Nanobody substitutions against a DUF1801 domain-containing protein

The target is a DUF1801 domain-containing protein from a Microbacteriaceae bacterium.

Target sequence: MRKLERDEAELYFDLIPKSQAEVLLDLRARLVKLAKAEEDLIISYQLPTIRVEGKNFLAFAAWKDFYSIYLLSGRLGEFIADELTQGDLDKSTLRFAWNERVTDKTLKLLIKAKKEELAAKAR

Starting nanobody (the binder), numbered sequentially along its chain: QVQLVESGGGLVQAGDSLRLSCAASGRTSSIQVSAWFRQAPGKEREFVAAILKIDGSTYYADSVRGRFTISKDNAKNTVNLRMNSLKSEDTAIYYCAATNAPLVDDDDFEDIIDYWGQGTQVTVSS

However believable they look, all structures and binding effects here are computed predictions, not measurements.

1. Q: In the computational model, do A101P, L103I and D105P, all in the binder's CDR3, tighten or loosen the complex? A: They tighten it greatly, and this candidate becomes the incumbent. P101 rests against target Y70, as alanine did. I103 keeps target L47 but gives up Y45 and L72, while P105 trades hydrogen bonds to target Y45 and N56 for a graze of M1. Binder S30 gains a hydrogen bond to target D90, and binder D114 loses one to target S92. With contacts thinning, the prolines may be helping by stiffening the loop, though no single substitution can be credited.

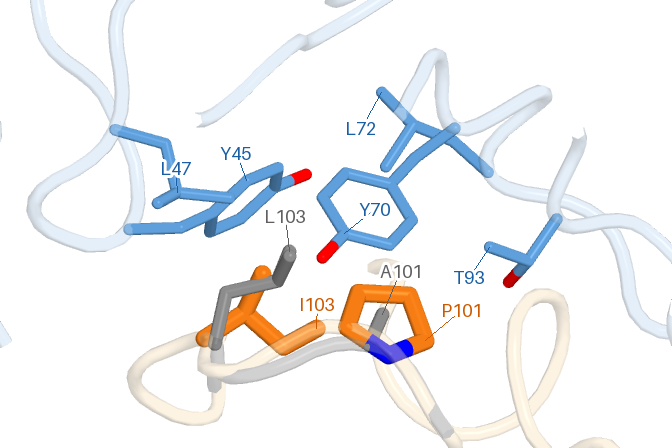
L103I and A101P near target Y45, L47, Y70 and L72, with old side chains in gray, new ones in orange and target residues in blue. Throughout, dashed lines are the polar contacts of just the one model drawn; a bond that most other predictions lack is treated as absent in the text.

2. Q: How would D114H, in CDR3, change the predicted interaction with the target? A: It would weaken it, so the incumbent stays. Histidine lies against target K91 just as aspartate did, and binder V104 loses contact with target Y45. The contacts explain little, but giving up a negative charge beside a lysine may be the cost.

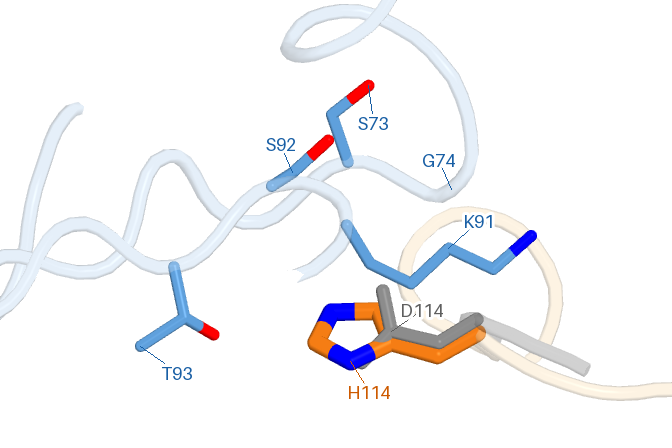
D114H beside target K91, S92 and T93.

3. Q: True or false: P101G, in CDR3, would boost the binder's predicted affinity. A: False; modelled affinity falls sharply. Proline sat against target Y70, whereas glycine only brushes Y70 and T93. Binder D114 gains hydrogen bonds to target S92, but binder S30 loses its bond to target D90. Glycine probably removes both a nonpolar surface and a restraint on the loop. The incumbent keeps its proline.

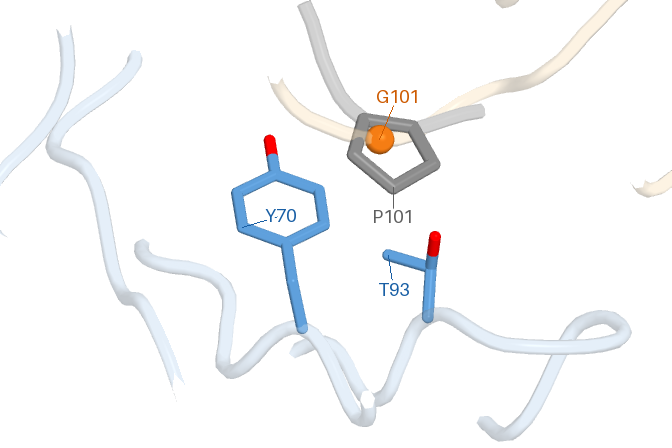
P101G beside target Y70 and T93.

4. Q: Do the CDR3 substitutions V104L, D106F and D111W tighten or loosen the modelled complex? A: They loosen it, and none is kept. L104 adds target S44 to its contact with Y45, and F106 stays on target M1. W111 retains the backbone hydrogen bond with target G74 and exchanges a salt bridge to K121 for packing on S73, E117 and K121, plus a hydrogen bond to E117. Binder D108 now pairs with target K121, and binder D114 bonds to target S92. These extra contacts do not explain the decline, which cannot be pinned on one substitution.

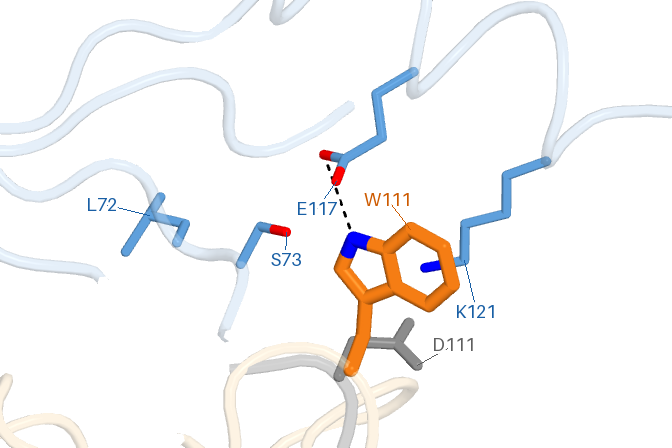
D111W among target L72, S73, E117 and K121.

5. Q: How would D106W alone, in CDR3, change the computed interaction? A: It would weaken it, leaving the incumbent in place. Aspartate touched target M1; tryptophan reaches both M1 and K3, and binder I54 comes to rest on target W63. Despite the added contact, a bulky aromatic may suit the target's positively charged N-terminal end less well than an acid does.

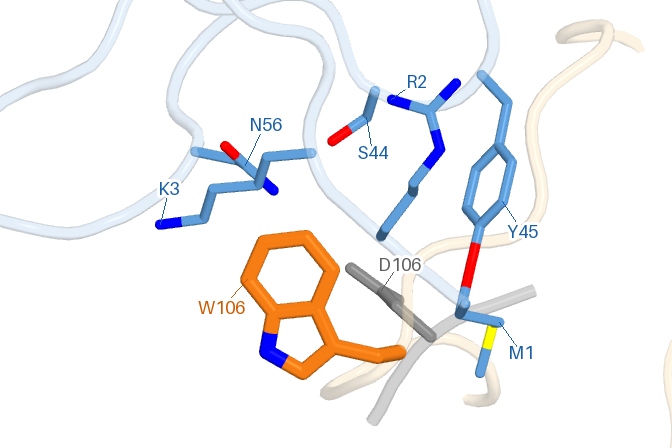
D106W near target M1, R2, K3 and Y45.

6. Q: True or false: D111E, in CDR3, would raise predicted affinity. A: False; it is expected to stay about level, and D111 remains. Glutamate preserves the backbone hydrogen bond with target G74 and the salt bridge with K121, adding some packing against that lysine. A flexible lysine can presumably meet an acid of either length.

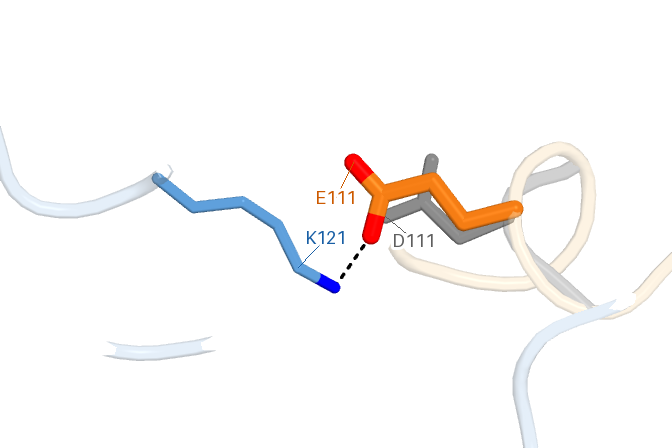
D111E beside target K121.

7. Q: In the model, does S30Q, in CDR1, tighten or loosen the complex? A: Neither; the modelled complex is about as tight as before, and the incumbent stands. Serine's hydrogen bond to target D90 gives way to glutamine packing against target F66 and R95, while binder V104 slips off target Y45. The gains and losses seem to cancel.

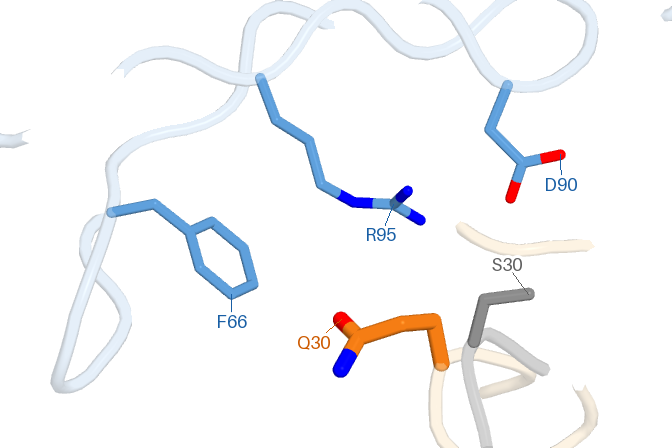
S30Q near target F66, D90 and R95.

8. Q: How would S30Y, at the same CDR1 position, change the predicted interaction? A: It would strengthen it, making this candidate the incumbent. Tyrosine also gives up the bond to target D90 and settles against F66 and R95, and binder N100 gains a hydrogen bond to that arginine. Since glutamine reached the same pair without benefit, the ring probably matters: it offers a broad, flat face to both a phenyl group and an arginine.

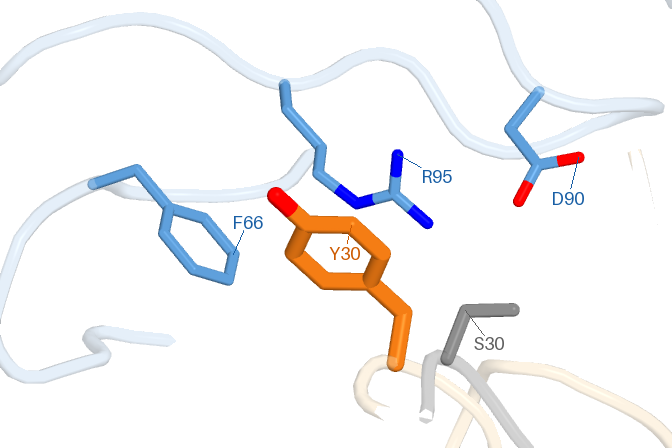
S30Y near target F66, D90 and R95.

9. Q: True or false: Y59L, in CDR2, would boost computed affinity. A: False; the prediction goes down, and Y59 is retained. Tyrosine had no lasting contact with the target, while leucine touches target M1. That does not account for the loss. The tyrosine may instead support the binder's own structure.

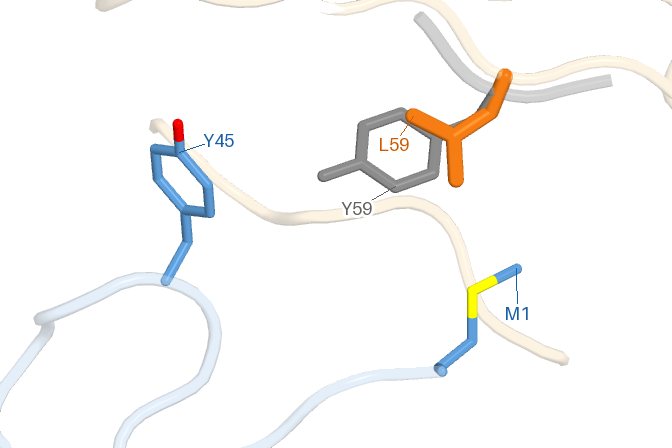
Y59L near target M1 and Y45.

10. Q: Does L52G, in CDR2, tighten or loosen the modelled complex? A: Neither; it is essentially unchanged, and so is the incumbent. Leucine only skimmed target Q46, and glycine only skims target Y45. Removing the whole side chain with so little effect suggests that it contributes little to the interface.

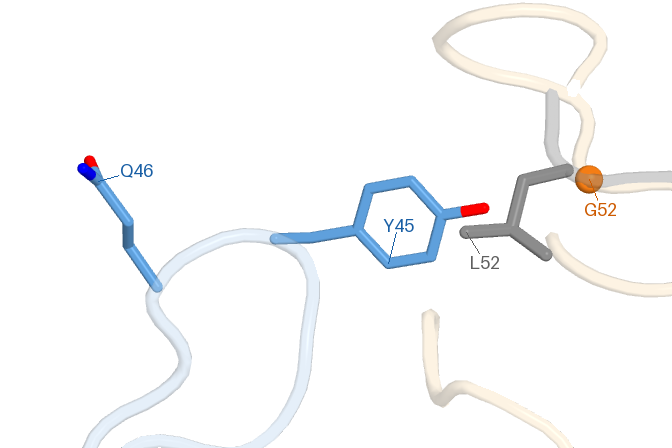
L52G near target Y45 and Q46.

11. Q: How would D114E, in CDR3, change the predicted interaction? A: It would strengthen it, and this candidate takes over as the incumbent. Like aspartate, glutamate lies along target K91, but it adds hydrogen bonds to the backbone of target S92 and T93 and to the T93 side chain. One more methylene apparently lets the carboxylate sit better against this turn, while keeping the charge that histidine lacked.

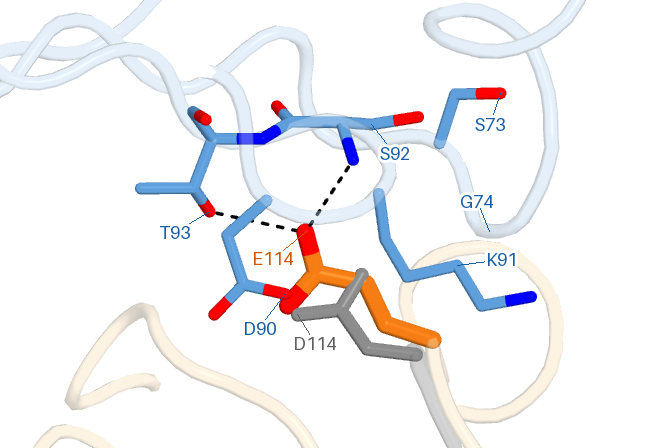
D114E beside target K91, S92 and T93.

12. Q: True or false: R27E in CDR1, with N100D and Y115K in CDR3, would boost predicted affinity. A: False; modelled affinity drops steeply, and all three are discarded. E27 loses arginine's salt bridge with target D88. D100 forms a salt bridge with target R95 but faces the like charge of D90, to which asparagine had hydrogen-bonded. K115 loses tyrosine's bond to target D90 and puts a positive charge near K91. Binder E114 also loses its bonds to the target backbone. Mismatched charges are a likely cause, though each substitution's share is unknown.

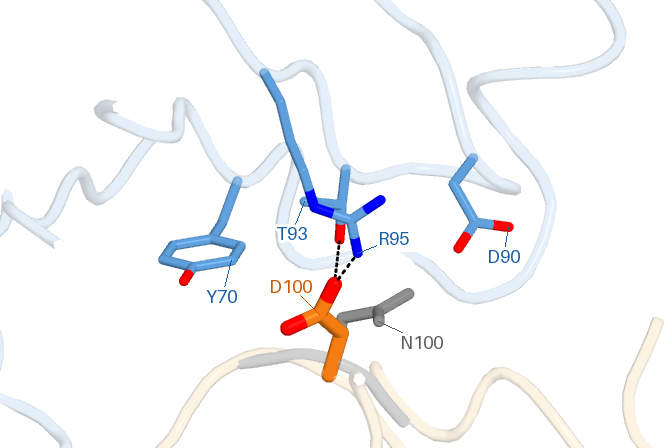
N100D among target Y70, D90, T93 and R95.

13. Q: In the model, does I54L, in CDR2, tighten or loosen the complex? A: Neither; the prediction hardly moves, and I54 stays. Isoleucine made no consistent contact, and leucine merely grazes target Q46 and W63. Swapping similar nonpolar side chains at the rim appears to matter little.

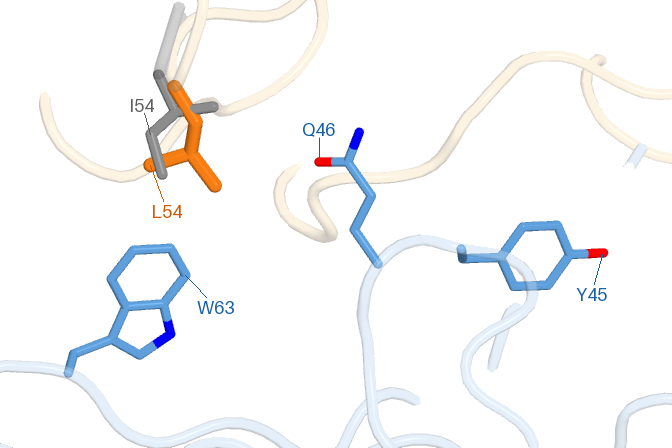
I54L near target Y45, Q46 and W63.

14. Q: How would D106E, in CDR3, change the computed interaction? A: It likely wouldn't change it, so the incumbent holds. Aspartate's contact with target M1 is replaced by a faint one with Y45. Taken with the tryptophan result, this suggests that a modestly sized acid matters more here than touching M1.

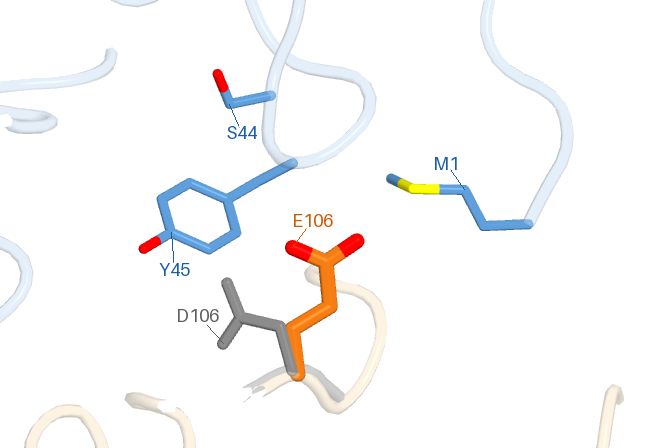
D106E near target M1, S44 and Y45.

15. Q: True or false: Q32S in CDR1, with P102M and D111Y in CDR3, would raise predicted affinity. A: False; the prediction is far poorer, and the model cannot place the binder reliably. In the incumbent, which stays, Q32 leans on target W63, P102 nestles among target L47, W63 and Y70, and D111 holds target G74 and K121. Disturbing these together may remove too much support, but neither the new contacts nor a single culprit can be identified.

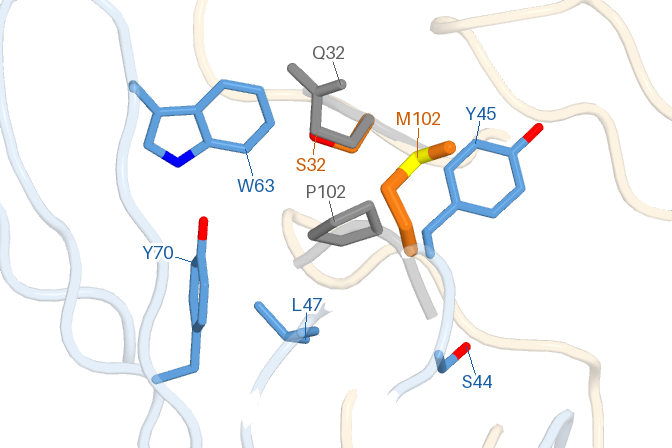
P102M and Q32S, laid onto the incumbent's pose, near target L47, W63 and Y70.

16. Q: Do L52P and S57A in CDR2, with E114P in CDR3, tighten or loosen the modelled complex? A: They loosen it greatly, leaving no dependable binding arrangement, and none is carried forward. Binder L52 and S57 had no stable target contacts, whereas E114 engaged target K91, S92 and T93. Proline cannot make glutamate's side-chain hydrogen bonds, and either new proline could distort its loop, so the cause remains uncertain.

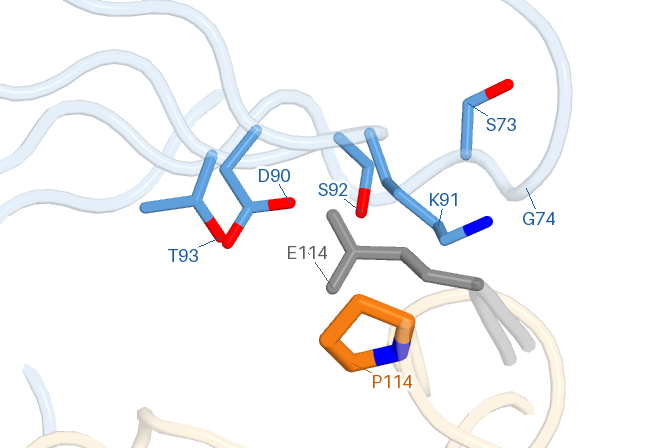
E114P beside target K91, S92 and T93.

17. Q: How would P101D, in CDR3, change the predicted interaction? A: It would weaken it severely, and the incumbent remains. Aspartate still lies against target Y70 and even adds a hydrogen bond to T93, so lost contacts are not the explanation. Burying a charge near target L47, Y70 and L72 may be costly, and, as with glycine, proline's rigidity is gone.

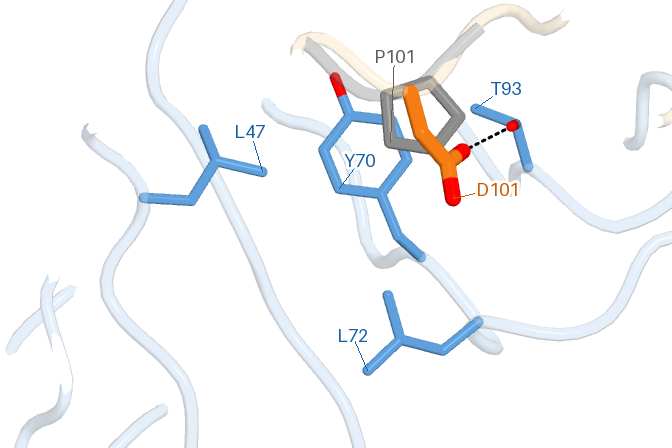
P101D among target L47, Y70, L72 and T93.

The best design overall is candidate 11, which carries S30Y, A101P, L103I, D105P and D114E and is predicted to bind far better than the start, with a confidently modelled interface.

Final sequence: QVQLVESGGGLVQAGDSLRLSCAASGRTSYIQVSAWFRQAPGKEREFVAAILKIDGSTYYADSVRGRFTISKDNAKNTVNLRMNSLKSEDTAIYYCAATNPPIVPDDDFEDIIEYWGQGTQVTVSS

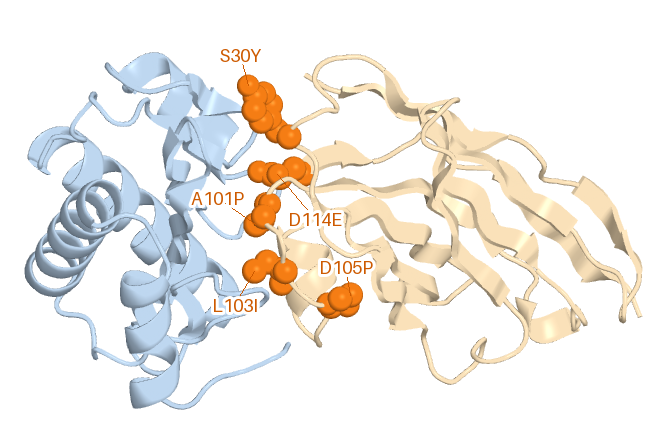
The whole final complex, with the target in pale blue, the binder in pale orange and side chains that differ from the start as orange spheres.

The predictions favor an interface carried mainly by CDR3, with a compact nonpolar center. Binder P101, P102, I103 and I112 cover target L47, W63, Y70 and L72, helped by Q32 from CDR1. Proline at 101 has the clearest support, since both glycine and aspartate fare much worse.

Around that center, the model favors an aromatic ring at binder position 30 against target F66 and R95, and glutamate at 114 for the target's K91–T93 turn. Either acid serves at binder 111, opposite target K121, and at 106, near the target's N-terminus. Binder R27, N100 and Y115 complement target D88, D90, K91 and R95 and look worth keeping, though they were only changed together.

The predictions argue against flexibility or charge at binder 101, histidine at 114, tryptophan at 106, leucine in place of Y59, and like charges beside target D90 and K91. The CDR2 substitutions tried offer no gain, and added contact alone is a poor guide to better predicted binding.